Student: Which surface of the target, a DUF504 domain-containing protein from Thermofilum sp., does this antibody Fv cover?

Target: MAVSGARRNPLRNLLIRLVWDSSLNPGDYVISFRSRGAPSGVEAVRGDALEKVYLRGFEARVGGRVRYIPFHRVVEVRNEATGEVLYSSRKALEEK

Starting Fv: VH: EVQLQQPGPVLVKPGPSVKISCKASGFTYKYLAIHWVKQSHGKSLEWIGLVSFSRGFTYYNQQFKGKATLTVDTSSSTAYMDLNSLTSEDSAVYYCTRVPSSYDDTAVWGTGTTVTVSS VL: QIVLTQSPALMAASPGEKVTITCSVSSSVSSYDFHWYQQKSETSPKPWIYGASNLASGVPVRFSGSGSGTSYSLTISSMEAEDAATYYCQQIDDGQLTFGGGTKLEIK

Predicted complex (target, then binder):
């Protein structure tokens, strides 16, 4: 049997962990996502700006407004304090 | 020393609501998240949901949406669970808990609040 | 939805016996997010083993935990009367606090 268990979305689990894991500082985590309106084509938000995490995306406060960002637009999640990259997506980068 | 303090047993009638407190002490409260768990007699532990002290951010087990409401009061370092529309099936011990951190910390459990719903 | 299946549901052991309790997880989880609790009647669950293999403070060294992914176990090298309790496995890898059904361990 090729696939067992439900599809797991490691990005969703990572973002929810910023909510429940008291050993983490959410403000240290930078979530970069593809944005056609941004000059570089990429925008970023910090983990402490998360408002709500859904099945296929999340809401965060970006530039003073709450925005919905689908997971497929996320290119990277990085811990800025340590430099560790916890999530990276080649597909999101290639679609710029 | 970290602690989660819950009230003692409560006896209530069917129909109204009950609000159970969970007072946290000894934590760094900015990032604290509190889970609520139900244990019915003869049943395993059931997750109700979590609430974060950061802006009252909540997630619920779908089974408990509409039954339970989770809130925090950051000024008193207290999490609350409100159970509405009480029936005998709500009779259980209710725990608040902070789960282990990712590294070298263990869980903290409240002492539990026994809710008995009887006429 | 992640399901944890404990085996056995009920067992008894004589003093000095080796005890092994298993927990099967329906999809792979990080061992850092996998924990065991001991519960005696009329008390709250006590942290027992965290991160699959680390003993909580005050837990006797006759206890050990092992496993990864979808298969975890709790072992008592030599059963003692005070070890009679219910043991629960638990995961939070997906942010949902999911418990096994429990293993009630009795002394013979």
């Amino acid at each position: 049997m090729a696939v067992s268990g439900a599809r797991r979305n490691p990005l969703r689990n990572l973002l929810i962990r910023l909510v429940w894991d008291s050993s983490l500082n959410p403000g240290d985590y930078v979530i970069s996502f593809r944005s056609r309106g941004a000059p570089s084509g990429v925008e970023a938000v910090r983990g402490d700006a998360l408002e709500k995490v859904y099945l296929r995306g999340f809401e965060a406060r970006v530039g003073g407004r709450v925005r919905y960002i689908p997971f497929h637009r996320v290119v990277e999640v990085r811990n800025e304090a340590t430099g560790e990259v916890l999530y990276s997506s080649r597909k999101a980068l290639e679609e710029k | 020393e970290v602690q989660l303090q819950q009230p003692g047993p409560v006896l209530v009638k069917p129909g109204p609501s009950v609000k159970i407190s969970c007072k946290a002490s000894g934590f760094t409260y900015k990032y604290l998240a509190i889970h609520w768990v139900k244990q019915s007699h003869g049943k395993s532990l059931e997750w109700i949901g979590l609430v974060s002290f950061s802006r009252g951010f909540t997630y619920y087990n779908q089974q408990f949406k509409g039954k339970a409401t989770l809130t925090v009061d950051t000024s008193s370092s207290t999490a609350y669970m409100d159970l509405n529309s009480l029936t005998s099936e709500d009779s259980a011990v209710y725990y608040c808990t902070r789960v282990p951190s990712s590294y070298d910390d263990t869980a903290v459990w409240g002492t539990g609040t026994t809710v008995t719903v009887s006429s | 939805q992640i399901v944890l299946t404990q085996s056995p549901a009920l067992m008894a052991a004589s003093p000095g016996e080796k005890v092994t309790i298993t927990c099967s997880v329906s999809s792979s989880v990080s061992s850092y997010d996998f924990h065991w609790y001991q519960q005696k009647s009329e008390t709250s669950p006590k942290p027992w083993i965290y991160g699959a293999s680390n003993l909580a403070s005050g837990v006797p060294v006759r206890f050990s935990g092992s496993g990864s992914g979808t298969s975890y176990s709790l072992t008592i090298s030599s059963m003692e009367a005070e070890d009679a309790a219910t043991y629960y496995c638990q995961q939070i890898d997906d942010g949902q606090l999911t418990f096994g059904g429990g293993t009630k361990l009795e002394i013979k």

Tutor: It covers a helix, the following loop and a neighboring strand. On the helix, H:A33, H:V99 and L:I92 gather around W20, and L:D33 pairs with R17. Along the loop, H:S102 hydrogen-bonds to D21 and H:Y31 to N25, while CDR-H2 reaches E51 and K52 on the strand. H: and L: mark the heavy and light chains, each numbered sequentially; target residues have no prefix. All structures and binding changes here are computed, not measured.

Student: What does H:R55->F + H:Y103->S + L:D94->E do?

Tutor: It underperforms the start badly in silico. H:R55 in CDR-H2 forms a salt bridge with E51 and a hydrogen bond to the D48 backbone, which phenylalanine cannot reproduce. The other two positions have only glancing contacts. With no reliable pose for the variant, the cause stays open.

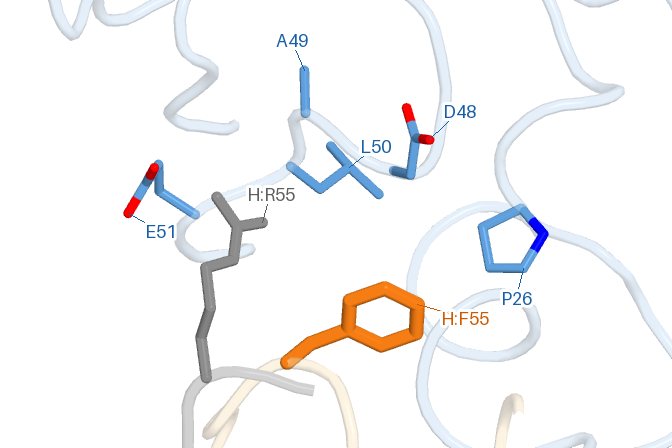
H:R55->F near D48 and E51, overlaid on the earlier pose, with the old side chain gray, the new one orange and target residues blue. These views use one predicted model apiece and draw its polar contacts as dashes; the text follows the consensus of the predictions, so the two can differ.

Student: And H:R55->Y + H:Y103->F + L:D33->E?

Tutor: This also falls far short in silico, and its placement is uncertain. Tyrosine removes the charge facing E51, while glutamate lengthens the CDR-L1 partner of R17, so either salt bridge could be involved.

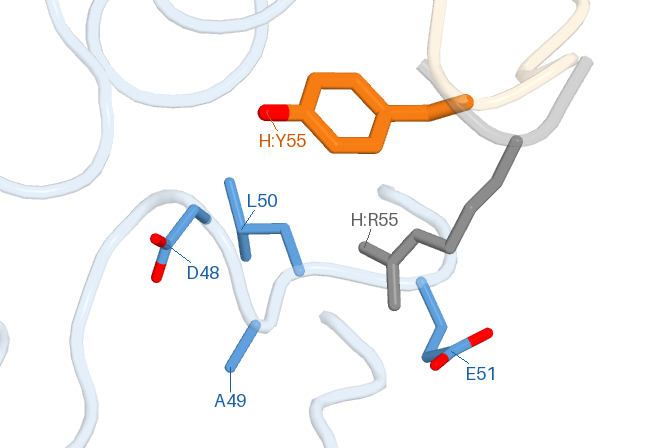
H:R55->Y near D48, L50 and E51, overlaid on the earlier pose.

Student: What about H:R55->Y + L:S28->Q + L:D94->I?

Tutor: Again it underperforms heavily in silico, without a dependable pose. Besides the arginine, it gives up an acid near the target's R12; L:S28 has no stable contact to lose. The start remains the current lead.

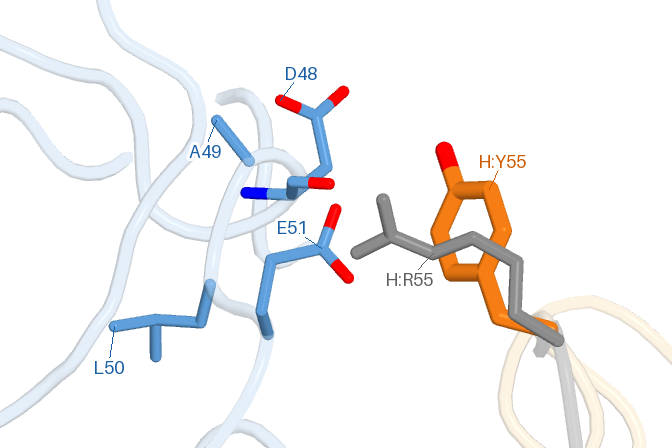
H:R55->Y beside the target's D48 to E51 stretch, overlaid on the earlier pose.

Student: How does H:F57->Y + H:S102->E + L:I92->L fare?

Tutor: Far below the current lead in silico. It adds a hydroxyl to the ring lying against V19, E51 and K52, puts an acid where serine bonds to D21, and reshapes a W20 contact. Repulsion from D21 is plausible, but there is no trustworthy pose to check.

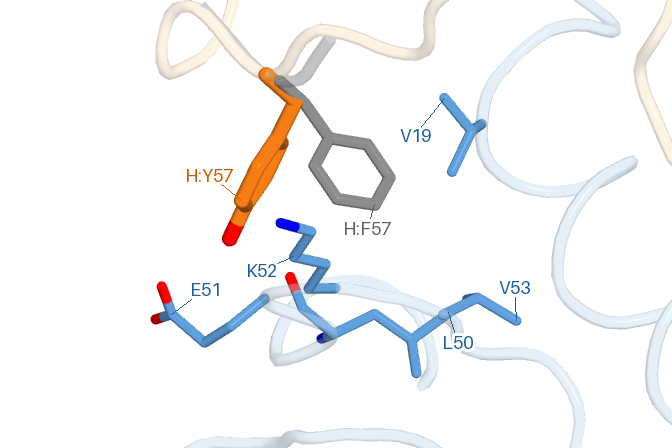
H:F57->Y near V19, E51 and K52, overlaid on the earlier pose.

Student: And H:S52->A + H:R55->F + H:F57->M?

Tutor: This variant outperforms in silico and becomes the current lead. H:M57 keeps the old ring's contacts and adds L50, perhaps because a flexible chain fits better there. H:F55 gives up the E51 salt bridge and only brushes D48 and L50, while H:A52 grazes V19 as serine did. Elsewhere, H:T58 gains a backbone hydrogen bond to K52, and L:D94 a salt bridge with R12. So H:R55 is replaceable, at least in this combination.

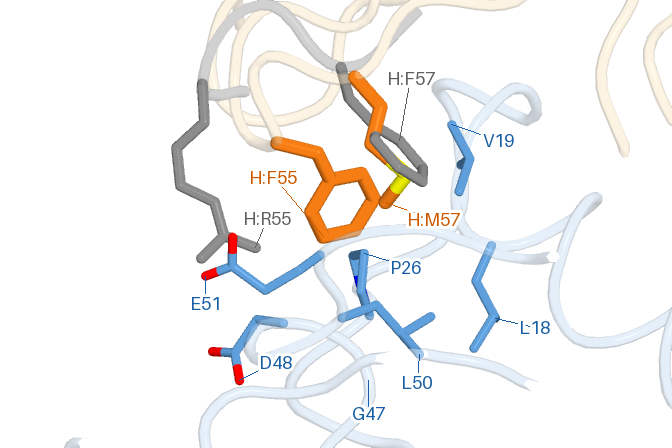
H:F57->M and H:R55->F near V19, D48, L50 and E51.

Student: What comes of L:D33->E + L:I92->M?

Tutor: It underperforms severely in silico, with no convincing pose. Both mutations keep the general chemistry but extend the reach, which suggests that fit matters at R17, W20 or both.

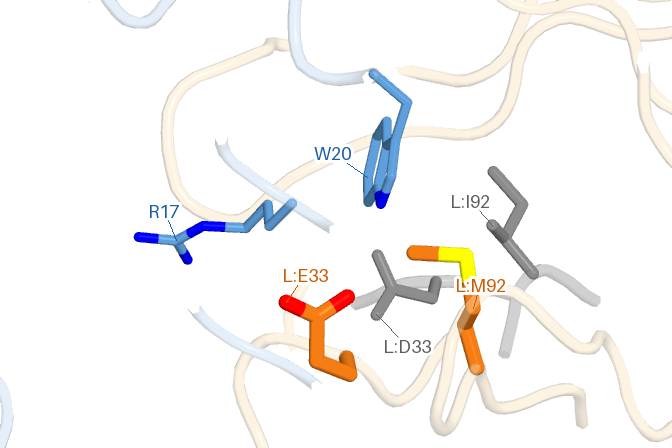
L:D33->E and L:I92->M near R17 and W20.

Student: And H:F55->I + H:D104->L + L:I92->V?

Tutor: The result in silico is much poorer, and the pose is unresolved. The variant trims side chains beside L50 and W20 and makes a CDR-H3 acid near S23 hydrophobic. These effects cannot be separated.

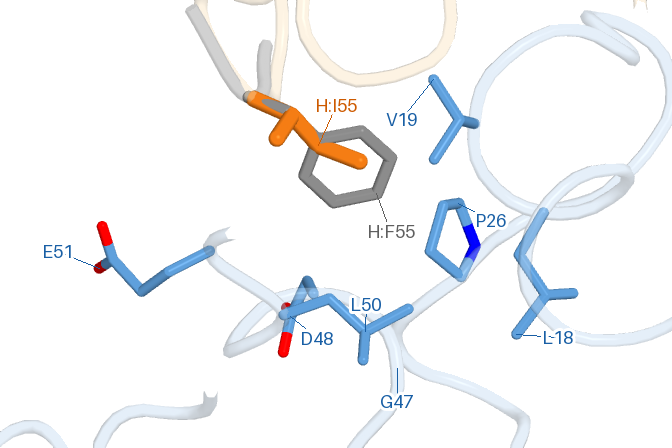
H:F55->I near V19, P26, D48 and L50.

Student: What happens with H:Y31->K + H:V99->M + L:Y32->P?

Tutor: It underperforms by a wide margin in silico. In CDR-H1, lysine still touches N25 and bonds to the L24 backbone, but loses tyrosine's contact with P26. H:M99 loses valine's hold on W20, so reduced hydrophobic packing may contribute. L:32 has no lasting contact either way, though proline could distort its loop.

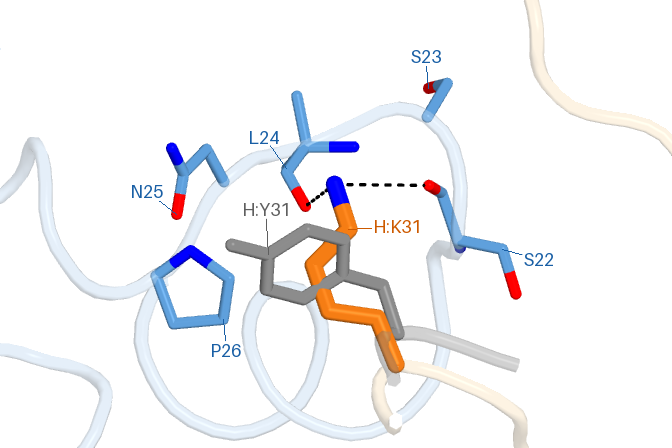
H:Y31->K near L24, N25 and P26.

Student: How about H:S54->Y + L:D94->E + L:Q96->I?

Tutor: It outperforms in silico and takes over as the current lead. Where serine made no stable contact, H:Y54 rests against D48 and hydrogen-bonds to its backbone. In CDR-L3, the longer L:E94 keeps the R12 salt bridge, lies along R12 and N13, and bonds to N13 through backbone. L:96 stays clear of the target. L:I2 picks up R8, while the H:T58 bond disappears. Broader coverage at both edges probably helps.

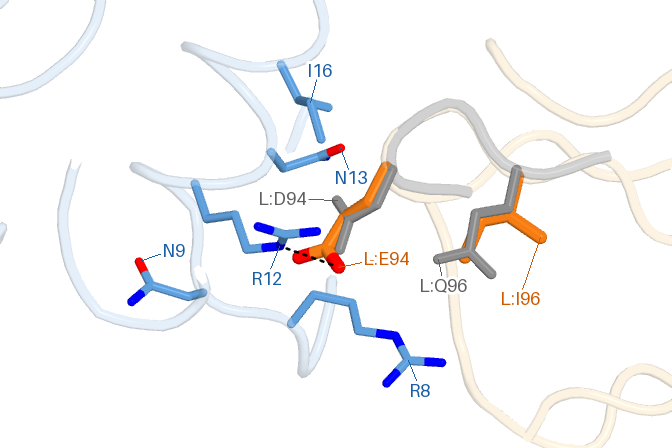
L:D94->E and L:Q96->I with the target's R12, N13 and I16.

Student: What if those positions go back, with H:F55->R + H:M57->F + L:E94->D?

Tutor: That underperforms in silico. In the current lead, H:F55 has settled against L18, V19, P26, D48 and L50; arginine trades all that for the E51 salt bridge. H:F57 loses L50 and K52, and L:D94 keeps its salt bridge but packs less against R12. New contacts elsewhere, including H:Y59 with R12, apparently do not compensate.

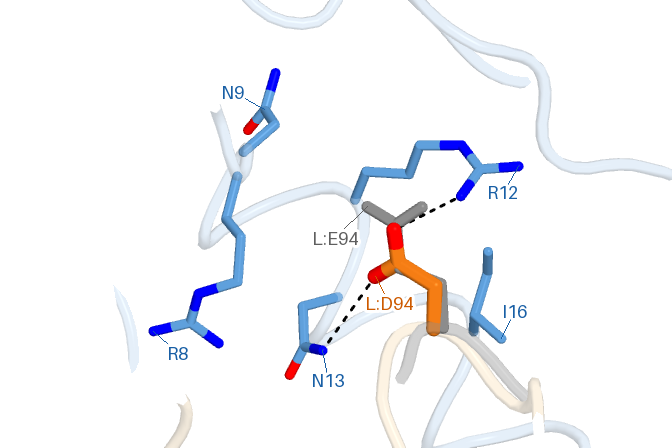
L:E94->D near R12 and N13.

Student: And H:S102->K + L:S30->A?

Tutor: This pair outperforms in silico, giving a new current lead. H:K102 in CDR-H3 keeps the backbone hydrogen bond to D21 but loses serine's other bonds to D21 and S23. L:30 has no firm contact before or after. The H:T58 bond to K52 returns, and light-chain contacts with R8 go. A positive charge near D21 might help, but no salt bridge appears, and the contacts do not really explain the gain.

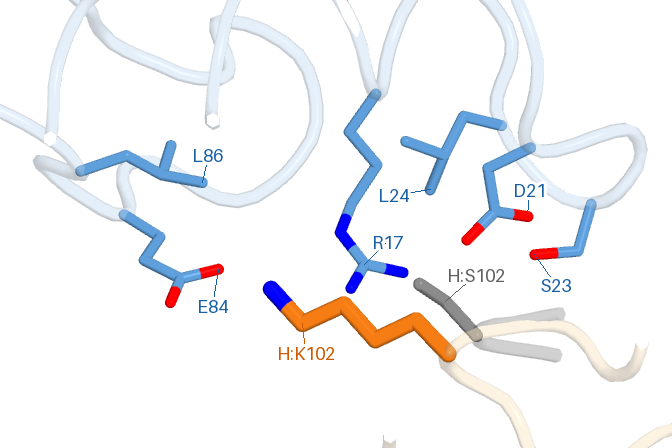
H:S102->K near D21, S23 and E84.

Student: What does H:A33->L + H:Y54->L + H:Y59->F do?

Tutor: It underperforms drastically in silico and cannot be placed reliably. Leucine may crowd W20 where alanine fits, and the lost tyrosine hydroxyls presumably cost the bonds to the D48 and V53 backbones.

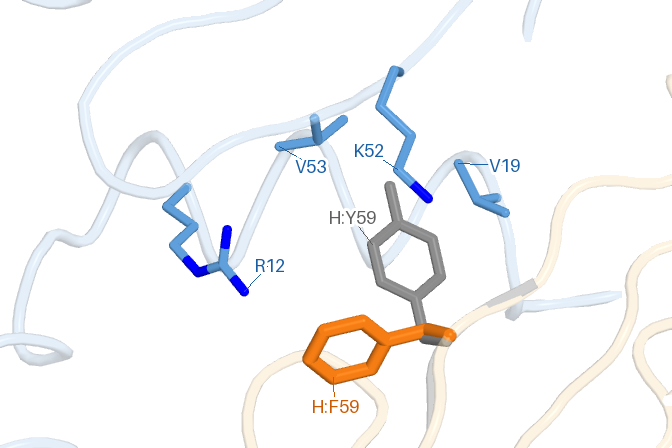
H:Y59->F near K52 and V53, overlaid on the earlier pose.

Student: And H:M57->Y + H:K102->L + L:D93->E?

Tutor: In silico, it underperforms the current lead. H:Y57 keeps V19 and K52 but loses L50 and E51, and the neighboring bonds from H:T58 and H:Y59 to the strand vanish. H:L102 keeps the D21 bond and adds L24, and L:E93 reaches R8. A ring at H:57 may suit the strand less well than methionine.

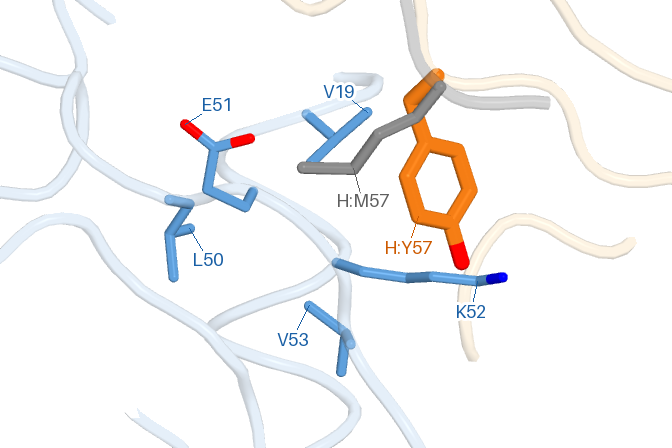
H:M57->Y near V19, L50, E51 and K52.

Student: What about H:Y31->D + H:L50->M + H:K102->A?

Tutor: A large drop in silico, with the antibody in a different pose. H:31 leaves N25 and P26 and merely grazes V42, H:50 moves from the edge of W20 to S40, and H:102 goes from D21 to V62. The new contacts reflect that relocation, so they say little about the original site.

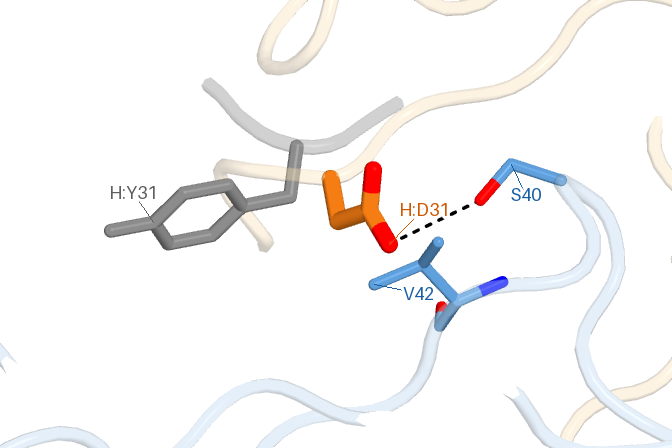
H:Y31->D near S40 and V42, with the old binder overlaid on the new pose.

Student: And H:Y31->L + L:Y32->F?

Tutor: It roughly ties in silico, so the current lead stays. Leucine loses N25 but keeps P26 and adds S22, while L:F32 sits more closely against R17. H:F55 gains L18, and H:A33 loses its backbone bond to S22. Hydrophobic contact with P26 may matter more than the N25 hydrogen bond.

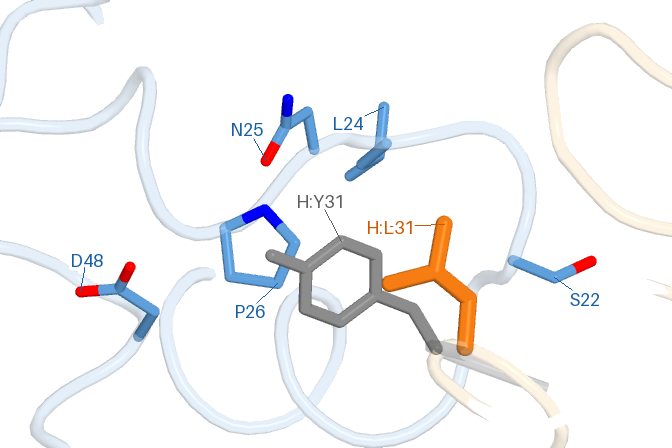
H:Y31->L near S22, N25 and P26.

Student: How does H:F55->K + H:K102->H + L:I92->V compare?

Tutor: It comes out about level in silico and is not carried forward. H:K55 exchanges hydrophobic packing for an E51 salt bridge and hydrogen bonds to the D48 and L50 backbones. H:H102 keeps the D21 bond, and L:V92 still meets W20. Some contacts with S22, N25 and K52 fade, while H:Y59 gains packing against V53. Position H:55 seems to allow a polar solution too.

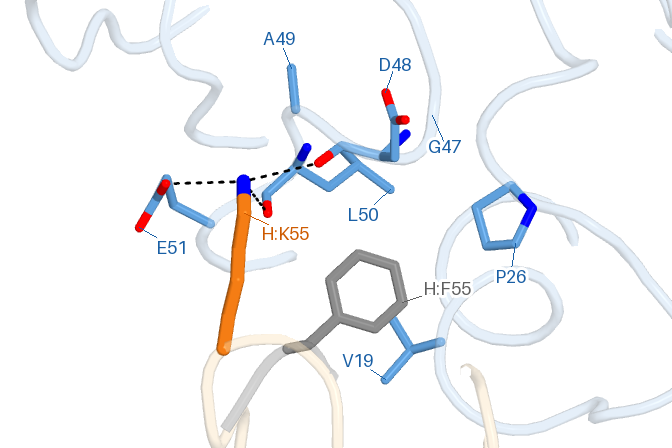
H:F55->K near D48, L50 and E51.

Student: And H:A52->L + H:S101->R + L:E94->W?

Tutor: It underperforms sharply in silico, leaving no credible pose. Bulky side chains replace small ones beside V19 and the D21 to S23 loop, and tryptophan removes the acid paired with R12. Crowding and lost charge pairing are both possible.

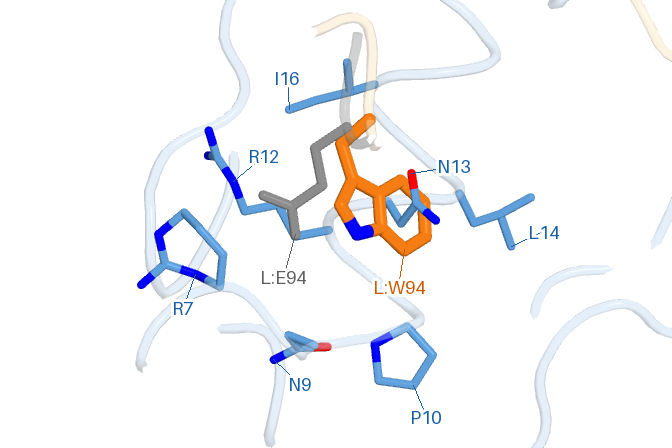
L:E94->W near R12, N13 and I16, overlaid on the earlier pose.

Student: Which design is best overall?

Tutor: The one carrying H:S52->A + H:S54->Y + H:R55->F + H:F57->M + H:S102->K + L:S30->A + L:D94->E + L:Q96->I. It far outperforms the start in silico, with a moderately confident interface.

Final Fv: VH: EVQLQQPGPVLVKPGPSVKISCKASGFTYKYLAIHWVKQSHGKSLEWIGLVAFYFGMTYYNQQFKGKATLTVDTSSSTAYMDLNSLTSEDSAVYYCTRVPSKYDDTAVWGTGTTVTVSS VL: QIVLTQSPALMAASPGEKVTITCSVSSSVASYDFHWYQQKSETSPKPWIYGASNLASGVPVRFSGSGSGTSYSLTISSMEAEDAATYYCQQIDEGILTFGGGTKLEIK

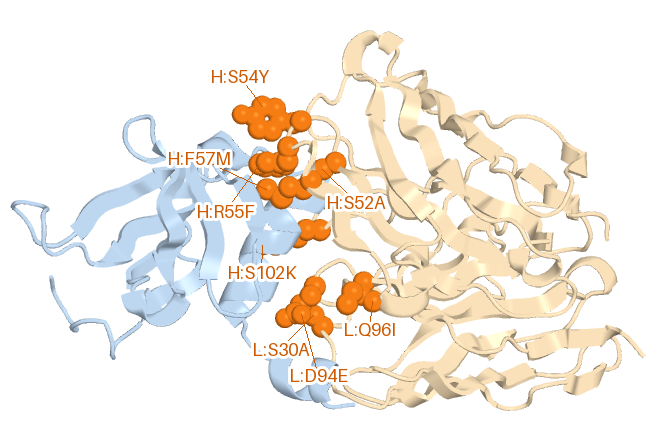
The final complex, with the target pale blue, the binder pale orange and side chains that differ from the start as orange spheres.

Student: So what does this target want from a binder?

Tutor: The predictions favor compact hydrophobic side chains around W20: H:A33, H:V99, and isoleucine or possibly valine at L:92. They favor acids facing the helix's arginines, with L:D33 at R17 and L:E94 at R12. Toward the strand, they favor H:Y54 and H:Y59 bonding to target backbone, flexible H:M57 against V19 and L50, and either phenylalanine for packing or lysine for polar bonds at H:55. P26 suits tyrosine or leucine at H:31, and H:102 does well with lysine or histidine while keeping its backbone bond to D21.

They argue against extra bulk around W20, a longer acid at L:33, charge at H:31, an acid at H:102, a ring at H:57 and losing the acid at L:94. Every variant combines mutations, so each of these preferences is an inference.